Changing a nanobody against a Helicobacter pylori enzyme

The target is the NAD(P)-binding domain protein annotated as tetrahydrofolate dehydrogenase/cyclohydrolase, from Helicobacter pylori.

Target sequence: MNNLNPEIVEFLHKNNKKMIIEKASNKELELLKDANFKQNIRASLDHDAIAHILKRHGVNSVNVKNGEIPVTNEDIANYRYIINNADAIIRTLDKYDKEAITAFKQINGYAVVVEQAINKKNELALKTMYKNNGSYKNNEVYKAFSSTSLDADAKVRHRLSSYSGAEKNNT

Starting nanobody, numbered sequentially along the chain: QVQLQESGGGLVQPGGSLRLSCAASGDINIFILLGWYRQSPGKQRELVATISKKGRTRHVYSVKGRFTISRENAKNAWYLQMNSLKPEDTGVYYCHALGEFGRASWGQGTQVTVSS

Predicted starting complex, target first:
């Protein structure tokens, strides 16, 4: 449980601050099992992520003028809830070619997309958040990264959950 | 904005080879991921292979060991070398470039037909 709210999001943004939110979930840890991180990695939210998200996806942004649904401080405050209740969460690459995980939560006619990546401080940092009209299964990030392959240069692998003992696809 | 154009498709016998090329009208380093998709008649478009900015590749299992994606940043181009072609590889092949925020550019497609 965390106490993140829109007022804290605004405070972090205006005062150039960062907050450690909570431990990464078991699902997030399993997805990142082969990535380089230290144990006990925690989710973090910093002012750079908030500024980037609001500039690119906020109410007055170019992307919203071009048809995206706006992202608000309330949405950012709920990003851990969105991830923890996502309809899909997969390994991806960010725009800097670094390992990331991306969560997709369907809300009626649109999906909320949340990207996190491991930073130099061994935190699972929020990178971006946007709302994509239509089914999340039509999102180009989802389509490009949802398949698994053992032939990746970095040997990135998706693992079946060890909890069940049954071999199943979690994608 | 960035336009993509495929070339190199055609008719080939089973066991043969083709090399597909995708030429971009602009800098391909703006994209998170470059790829190839294909669509067989009556089926949905499916991923074939991807290559990241720093050259990390993925191939779907059905083409692993037979197809190789590569990129050439200086020419704003990427390629799909297709060896040991099978009739089930027949379809329209599309190059694909993934940008930010779930947005992508697509080529118009090139036909690949593998038939005896």
């Amino acid at each position: 449980m965390n106490n993140l709210n829109p007022e804290i999001v605004e405070f972090l943004h205006k005062n150039n601050k960062k907050m450690i939110i909570e431990k990464a979930s078991n699902k997030e840890l399993e997805l990142l099992k082969d990535a380089n991180f230290k144990q006990n990695i925690r989710a973090s939210l910093d002012h750079d992520a908030i500024a980037h998200i609001l500039k690119r996806h906020g109410v007055n942004s170019v992307n919203v003028k071009n048809g995206e649904i706006p992202v608000t401080n309330e949405d950012i405050a709920n990003y851990r809830y969105i991830i923890n209740n996502a309809d899909a969460i997969i390994r991806t690459l960010d725009k800097y070619d670094k390992e990331a995980i991306t969560a997709f939560k369907q809300i009626n006619g649109y999906a909320v997309v949340v990207e996190q990546a491991i930073n130099k401080k061994n935190e699972l940092a929020l990178k971006t958040m946007y709302k994509n009209n239509g089914s999340y299964k039509n999102n180009e990030v989802y389509k490009a990264f949802s398949s698994t392959s053992l032939d990746a240069d970095a040997k990135v692998r998706h693992r079946l959950s060890s909890y069940s003992g049954a071999e199943k696809n979690n994608t | 904005q960035v336009q993509l154009q495929e070339s190199g498709g055609g008719l080939v016998q089973p066991g043969g080879s083709l090399r597909l090329s995708c030429a971009a009208s602009g800098d391909i380093n703006i994209f998170i991921l470059l790829g190839w998709y294909r669509q067989s008649p009556g089926k949905q478009r499916e991923l074939v292979a991807t290559i990241s900015k720093k050259g990390r590749t993925r191939h779907v299992y059905s083409v692993k060991g037979r197809f190789t994606i590569s990129r050439e940043n200086a020419k704003n181009a990427w390629y799909l070398q297709m060896n040991s072609l099978k009739p089930e590889d027949t379809g329209v092949y599309y190059c694909h470039a993934l940008g930010e925020f779930g947005r992508a550019s697509w080529g118009q497609g090139t036909q690949v037909t593998v038939s005896s």

All structures and binding outcomes here come from computation, and none has been measured.

The first mutant has leucine in place of Thr57 in CDR2 and tyrosine in place of His96 in CDR3. It is predicted to be a better binder than the starting design. Neither residue at position 57 keeps hold of the target. His96 hydrogen-bonds to the target's Glu140, whereas Tyr96 only grazes Glu140 and Ala144, and the binder's Trp106 also loses its bond to Glu140. The contacts do not explain the gain. Both changes carry forward, making this mutant the baseline.

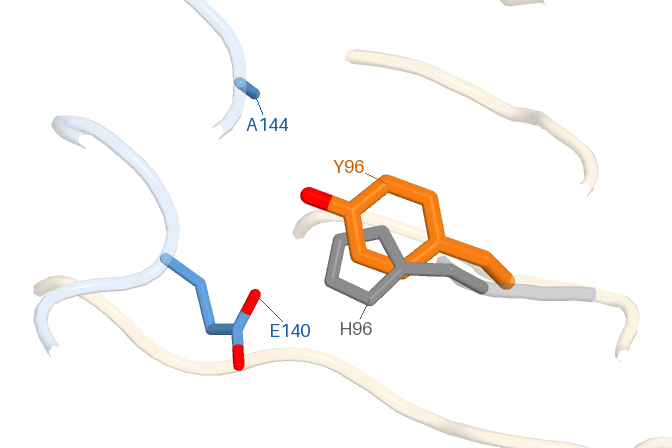
Tyrosine in place of His96 near the target's Glu140 and Ala144, with the old side chain gray, the new one orange and target residues blue. Only one of the repeated predictions is pictured each time, with dashes for its possible hydrogen bonds; the discussion ignores those that don't recur across predictions.

Next come tyrosine in place of Leu57 and, in CDR3, glutamate in place of Phe101. Taken together, they appear to favor binding in the model. Phe101 rests against the target's His57 and Tyr130. Glu101 keeps those neighbors, hydrogen-bonds to the target's His52, His57 and Thr128, and forms a salt bridge with the target's Arg56. A carboxylate plausibly suits this cluster of hydrogen-bond donors and positive charge better than a nonpolar ring does.

Tyr57, meanwhile, settles against the target's Gly165 and Ala166. The binder repositions, so that its Arg58 bonds to the backbone of target Phe145 and its Tyr96 to target Glu140, while its Gly102 and Arg103 lose polar contacts. Neither change can take sole credit, and both join the baseline.

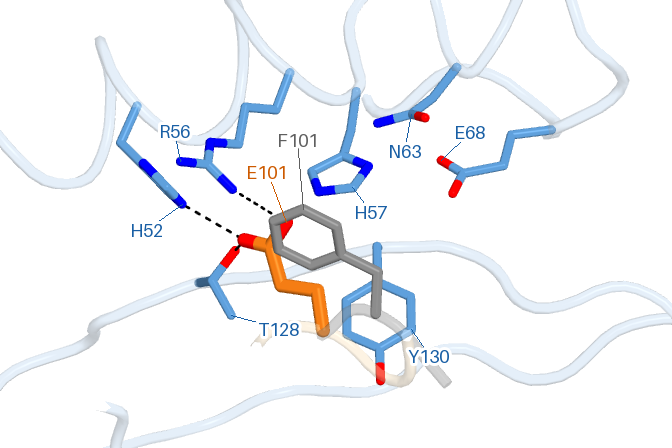
Glutamate in place of Phe101, with the target's His52, Arg56, His57, Thr128 and Tyr130.

Another mutant puts lysine in place of both Leu98 and Ala104 in CDR3. Against the target, it is predicted to perform far worse than the baseline. Leu98 normally nestles against the target's helical Glu140, Val141 and Phe145, and Ala104 touches Glu140. The mutant cannot be placed reliably, so its contacts are unknown. A charge may be costly on this partly hydrophobic surface, even with a glutamate nearby. Neither lysine is kept.

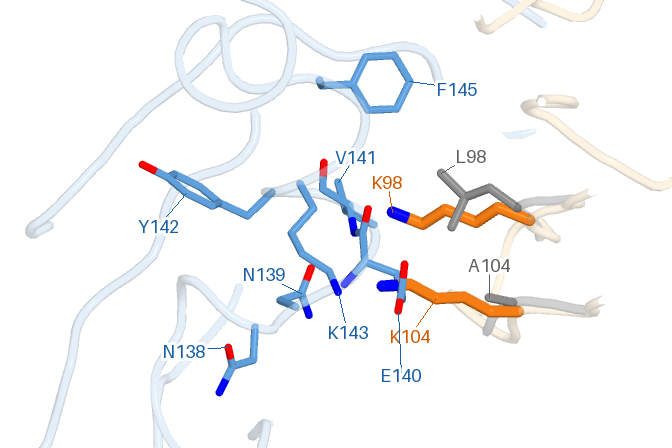
Lysine in place of Leu98 and Ala104, laid onto the baseline's pose beside the target's Glu140, Val141 and Phe145.

Should the binder carry isoleucine in place of Arg56 in CDR2 and lysine in place of Tyr96, its affinity is expected to fall sharply. The binder's Arg56 forms salt bridges with Asp97 and Glu99 on a target strand and bonds to the Asp97 backbone. Ile56 can do none of this and lies against the target's Glu167 as the binder moves. Lys96 gains a salt bridge with target Glu140, but that apparently cannot make up for the lost charge pairing. The baseline stands.

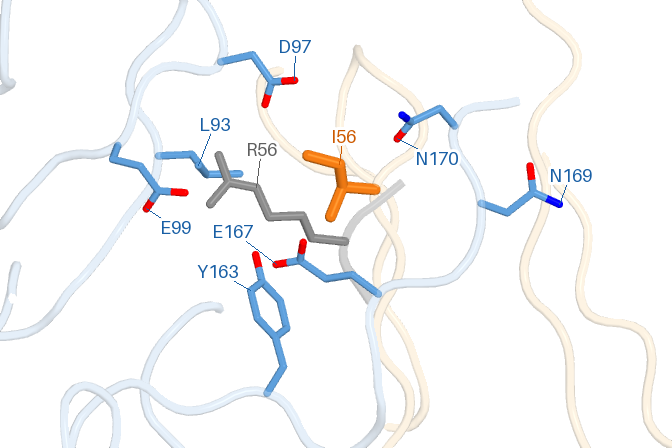
Isoleucine in place of the binder's Arg56, with the target's Asp97, Glu99 and Glu167.

According to the prediction, proline in place of Lys54 in CDR2, with serine in place of Leu98, makes the binder much worse at holding the target. Lys54 lies against the target's Asp97 and bonds to it through the backbone. No dependable structure emerges for the mutant. Proline lacks an amide hydrogen and restricts the loop, while serine offers little of leucine's hydrophobic surface, so either could be responsible. Both are dropped.

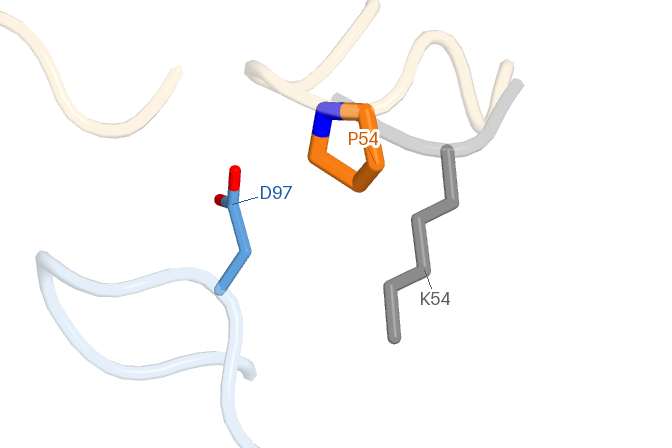
Proline in place of Lys54, with the target's Asp97.

With phenylalanine in place of Leu33 in CDR1 and serine in place of Arg58 in CDR2, the mutant is predicted to be a far worse binder than the baseline. Both residues at position 33 touch the target's Phe145. Arg58 bonds to the Phe145 backbone and lies along the target's Leu150 and Tyr163, whereas Ser58 merely brushes Leu160 and Ser161 in a rearranged complex. Serine may be too short here, though the bulkier Phe33 could also contribute. Neither carries forward.

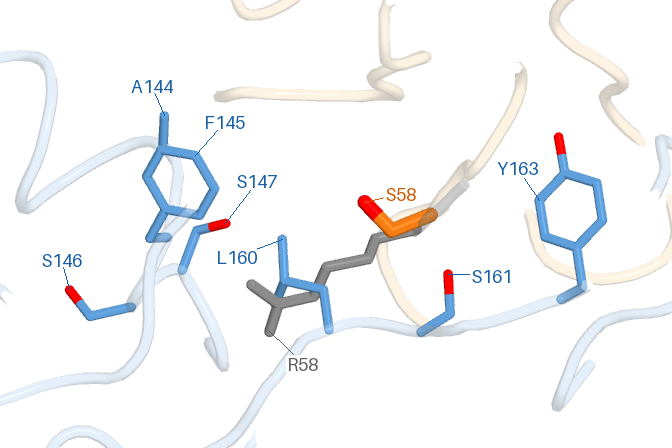
Serine in place of Arg58, with the target's Phe145, Leu160, Ser161 and Tyr163.

As a pair, lysine in place of Ile32 in CDR1 and phenylalanine in place of Tyr57 appear to disfavor binding strongly in the model. Ile32 fits against the target's Leu93, Asp94 and Lys95, but Lys32 leaves that patch for a salt bridge with target Glu115. Phe57 finds no lasting partner, and the binder's Arg58 and Tyr96 lose their hydrogen bonds as it shifts. The new charge pair seems a poor trade for the lost packing, and the baseline is unchanged.

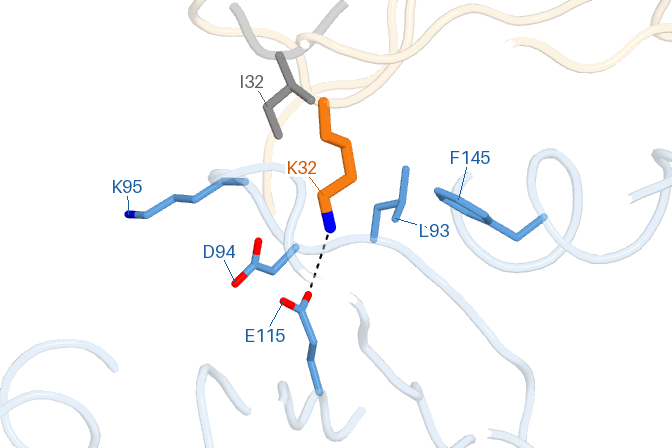
Lysine in place of Ile32, with the target's Leu93, Asp94, Lys95 and Glu115.

The form with valine in place of Leu33 and glutamine in place of Gly102 in CDR3 is predicted to perform worse than the baseline. Val33 still touches the target's Phe145. Gly102 hardly meets the target, whereas Gln102 hydrogen-bonds to its Asn132, Asn139 and the backbone of Glu140. However, the binder moves, and its Glu101 no longer sits snugly against target Thr128 and Tyr130. The added bonds may come at a neighbor's expense. Both changes are discarded.

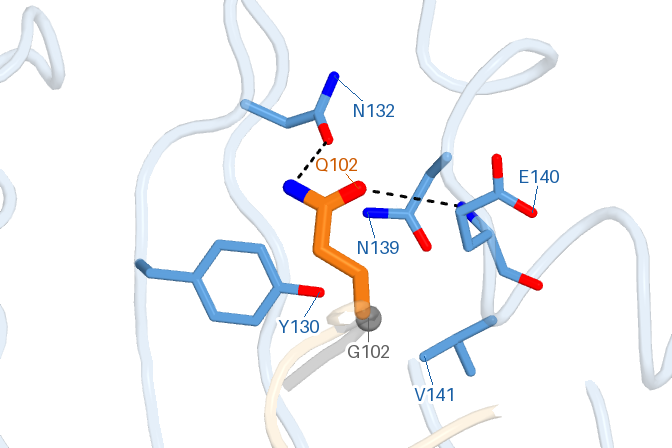
Glutamine in place of Gly102, with the target's Tyr130, Asn132, Asn139 and Glu140.

If the binder takes arginine in place of Leu33 and leucine in place of Glu101, its predicted affinity drops steeply. The model finds no convincing placement. Leucine cannot reproduce Glu101's bonds to the target's His52, Arg56, His57 and Thr128, and arginine brings a charge to the hydrophobic contact with target Phe145. Either could account for the loss, and neither is retained.

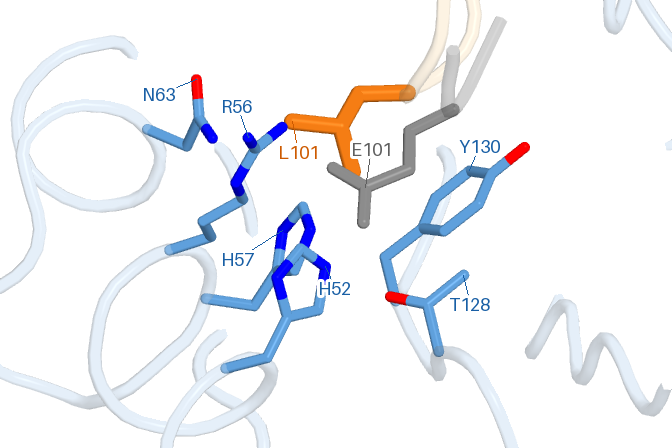
Leucine in place of Glu101, laid onto the baseline's pose with the target's His52, Arg56, His57 and Thr128.

By the model's account, histidine in place of Tyr96 and phenylalanine in place of Glu101, both starting residues, make the binder worse at holding the target. His96 bonds to the target's Glu140 as Tyr96 does. Phe101 touches target His57 and Tyr130 but offers no polar bonds. The binder shifts and regains contacts through Gly102 and Arg103, while Arg58 loses its hydrogen bond. This supports a role for Glu101 without isolating it. The baseline keeps Tyr96 and Glu101.

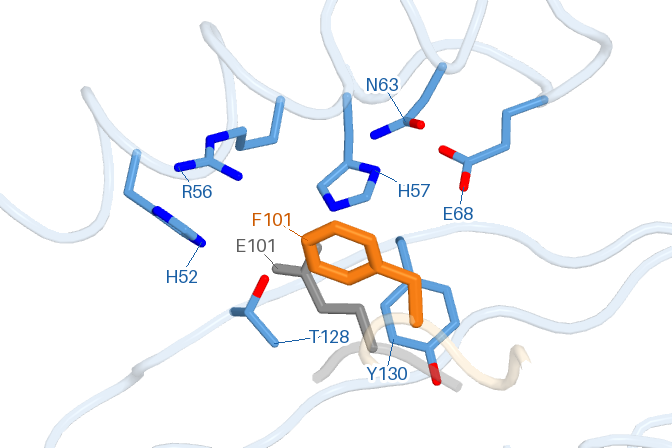
Phenylalanine in place of Glu101, with the target's His52, Arg56, His57 and Tyr130.

A mutant with threonine in place of Tyr57 and glycine in place of Leu98 is predicted to be a much poorer binder than the baseline. Tyr57's contact with the target's Gly165 and Ala166 disappears, as does Leu98's with Glu140, Val141 and Phe145, and neither replacement finds a stable partner. The binder moves and its Tyr96 lets go of Glu140. Glycine probably leaves a gap where leucine was. The mutant is set aside.

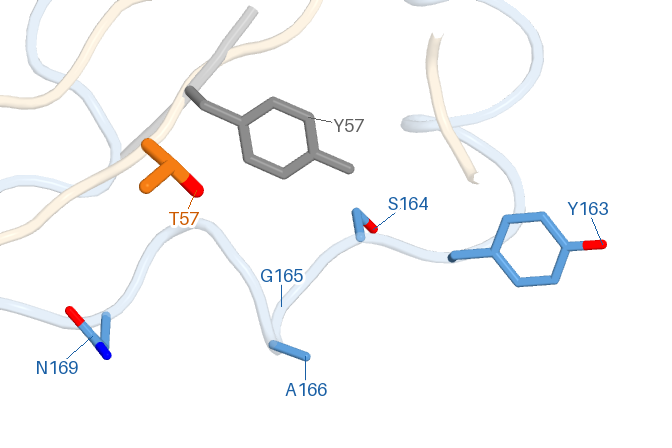
Threonine in place of Tyr57, with the target's Gly165 and Ala166.

Taken together, arginine in place of Gly55 in CDR2 and phenylalanine in place of Gly102 appear to weaken predicted binding greatly. Gly55 skims the target's Glu167, and Arg55 only skims Asp97. Phe102 gains contact with the target's Thr128, Tyr130 and Val141, but the binder shifts, pulling its Ile32 off Leu93 and Asp94 and its Tyr96 off Glu140. The glycines may provide room or backbone freedom that larger residues cannot. Both glycines stay.

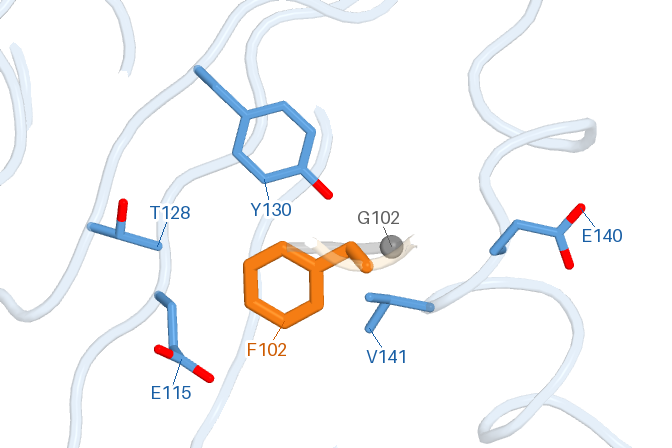
Phenylalanine in place of Gly102, with the target's Thr128, Tyr130 and Val141.

With tyrosine in place of Leu98 and aspartate in place of Glu100 in CDR3, the computed performance is far below the baseline's. Tyr98 meets the same target residues as leucine. Glu100 forms salt bridges with the target's Arg56 and Lys95, but the shorter Asp100 reaches only Arg56. The binder's Arg58 and Tyr96 also lose hydrogen bonds, although Gly102 gains one. Lost reach, added bulk or both may be to blame, and neither change is adopted.

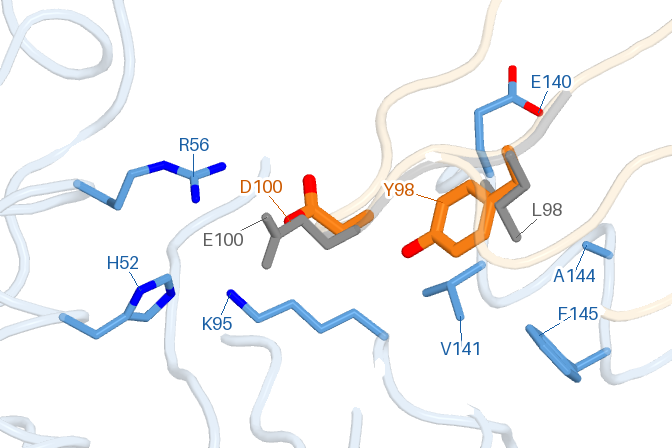
Tyrosine in place of Leu98 and aspartate in place of Glu100, with the target's Arg56, Lys95, Glu140, Val141 and Phe145.

Should the binder carry tyrosine in place of Arg56 and arginine in place of Ala104, its affinity is expected to fall a long way. In the shifted complex, Tyr56 has no consistent contact to replace the salt bridges with target Asp97 and Glu99. Arg104 adds a salt bridge to alanine's contact with target Glu140, but approaches the like-charged Lys143. As with Ile56, a new bridge elsewhere does not seem to compensate. The baseline holds.

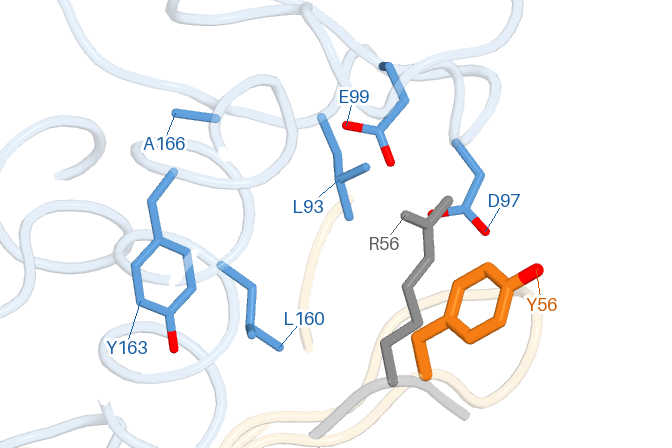
Tyrosine in place of the binder's Arg56, with the target's Asp97 and Glu99.

According to the prediction, threonine in place of Tyr57 with lysine in place of Arg58 leaves the binder about as good at holding the target. The binder repositions, and Thr57 trades the contact with target Gly165 and Ala166 for hydrogen bonds to Asp153, including a backbone pairing. Lys58 gives up arginine's bond to Phe145 but lies along the target's Leu150, Asp151 and Ala152. CDR2 thus seems to have an alternative fit, which points toward Gly98 as the liability in the earlier Thr57 mutant. Without a gain, the baseline stays.

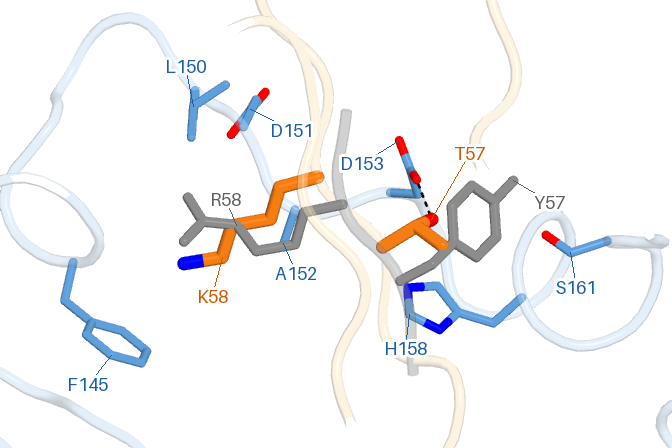
Lysine in place of Arg58 and threonine in place of Tyr57, with the target's Leu150, Asp151, Ala152 and Asp153.

With serine in place of Ile32 and tryptophan in place of Tyr57, the mutant is predicted to be a far worse binder than the baseline. Ser32 loses the target's Leu93 and only grazes Asp94 and Lys95. Trp57 moves to target Ala152 and Asp153, and the binder's His59 pairs with the Asp151 backbone, but its Arg58 and Tyr96 lose their hydrogen bonds. Since a similar move is tolerated with Thr57, the loss of isoleucine is a likely cause, though tryptophan's bulk may also matter. Neither change is kept.

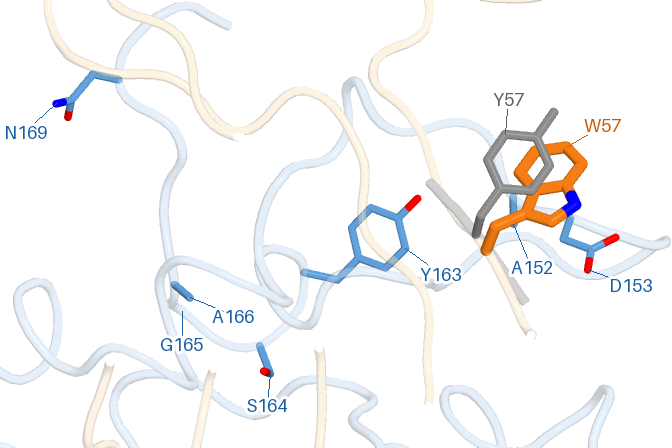
Tryptophan in place of Tyr57, with the target's Ala152, Asp153, Gly165 and Ala166.

The best design overall is the second mutant, with tyrosine in place of the starting Thr57, tyrosine in place of His96 and glutamate in place of Phe101. It is predicted to bind better than the starting nanobody, and its interface is modelled with confidence.

Final sequence: QVQLQESGGGLVQPGGSLRLSCAASGDINIFILLGWYRQSPGKQRELVATISKKGRYRHVYSVKGRFTISRENAKNAWYLQMNSLKPEDTGVYYCYALGEEGRASWGQGTQVTVSS

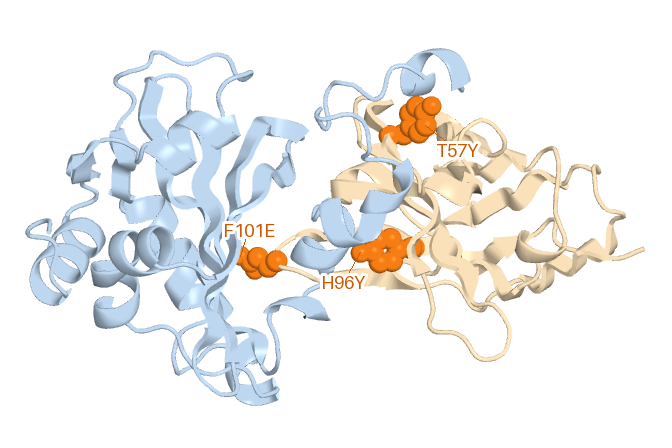
The whole final complex, with the target pale blue, the binder pale orange and side chains that differ from the start as orange spheres.

The predictions favor a binder that matches charges on separate target patches, although every mutant pairs two changes, so single-position preferences are inferences. Glutamate at binder position 101 suits the target's His52, Arg56, His57 and Thr128, and glutamate at 100 has the reach for Lys95. Arginine at binder position 56 complements the target's Asp97 and Glu99, supported by the backbone of binder Lys54.

The model also favors medium-sized aliphatic binder residues: Ile32 against target Leu93, Leu33 against Phe145, and Leu98 against Val141 and Phe145. Tyr96 supplies a hydrogen bond to target Glu140. Positions 57 and 58 allow some latitude, with tyrosine and arginine or threonine and lysine faring about equally.

The predictions argue against charging, shrinking or enlarging the aliphatic residues, removing the charges at 56 and 101, putting proline at 54, and adding bulk at Gly55, Gly102 or Ala104. A new salt bridge or hydrogen bond offers little predicted benefit when established contacts are lost along with it.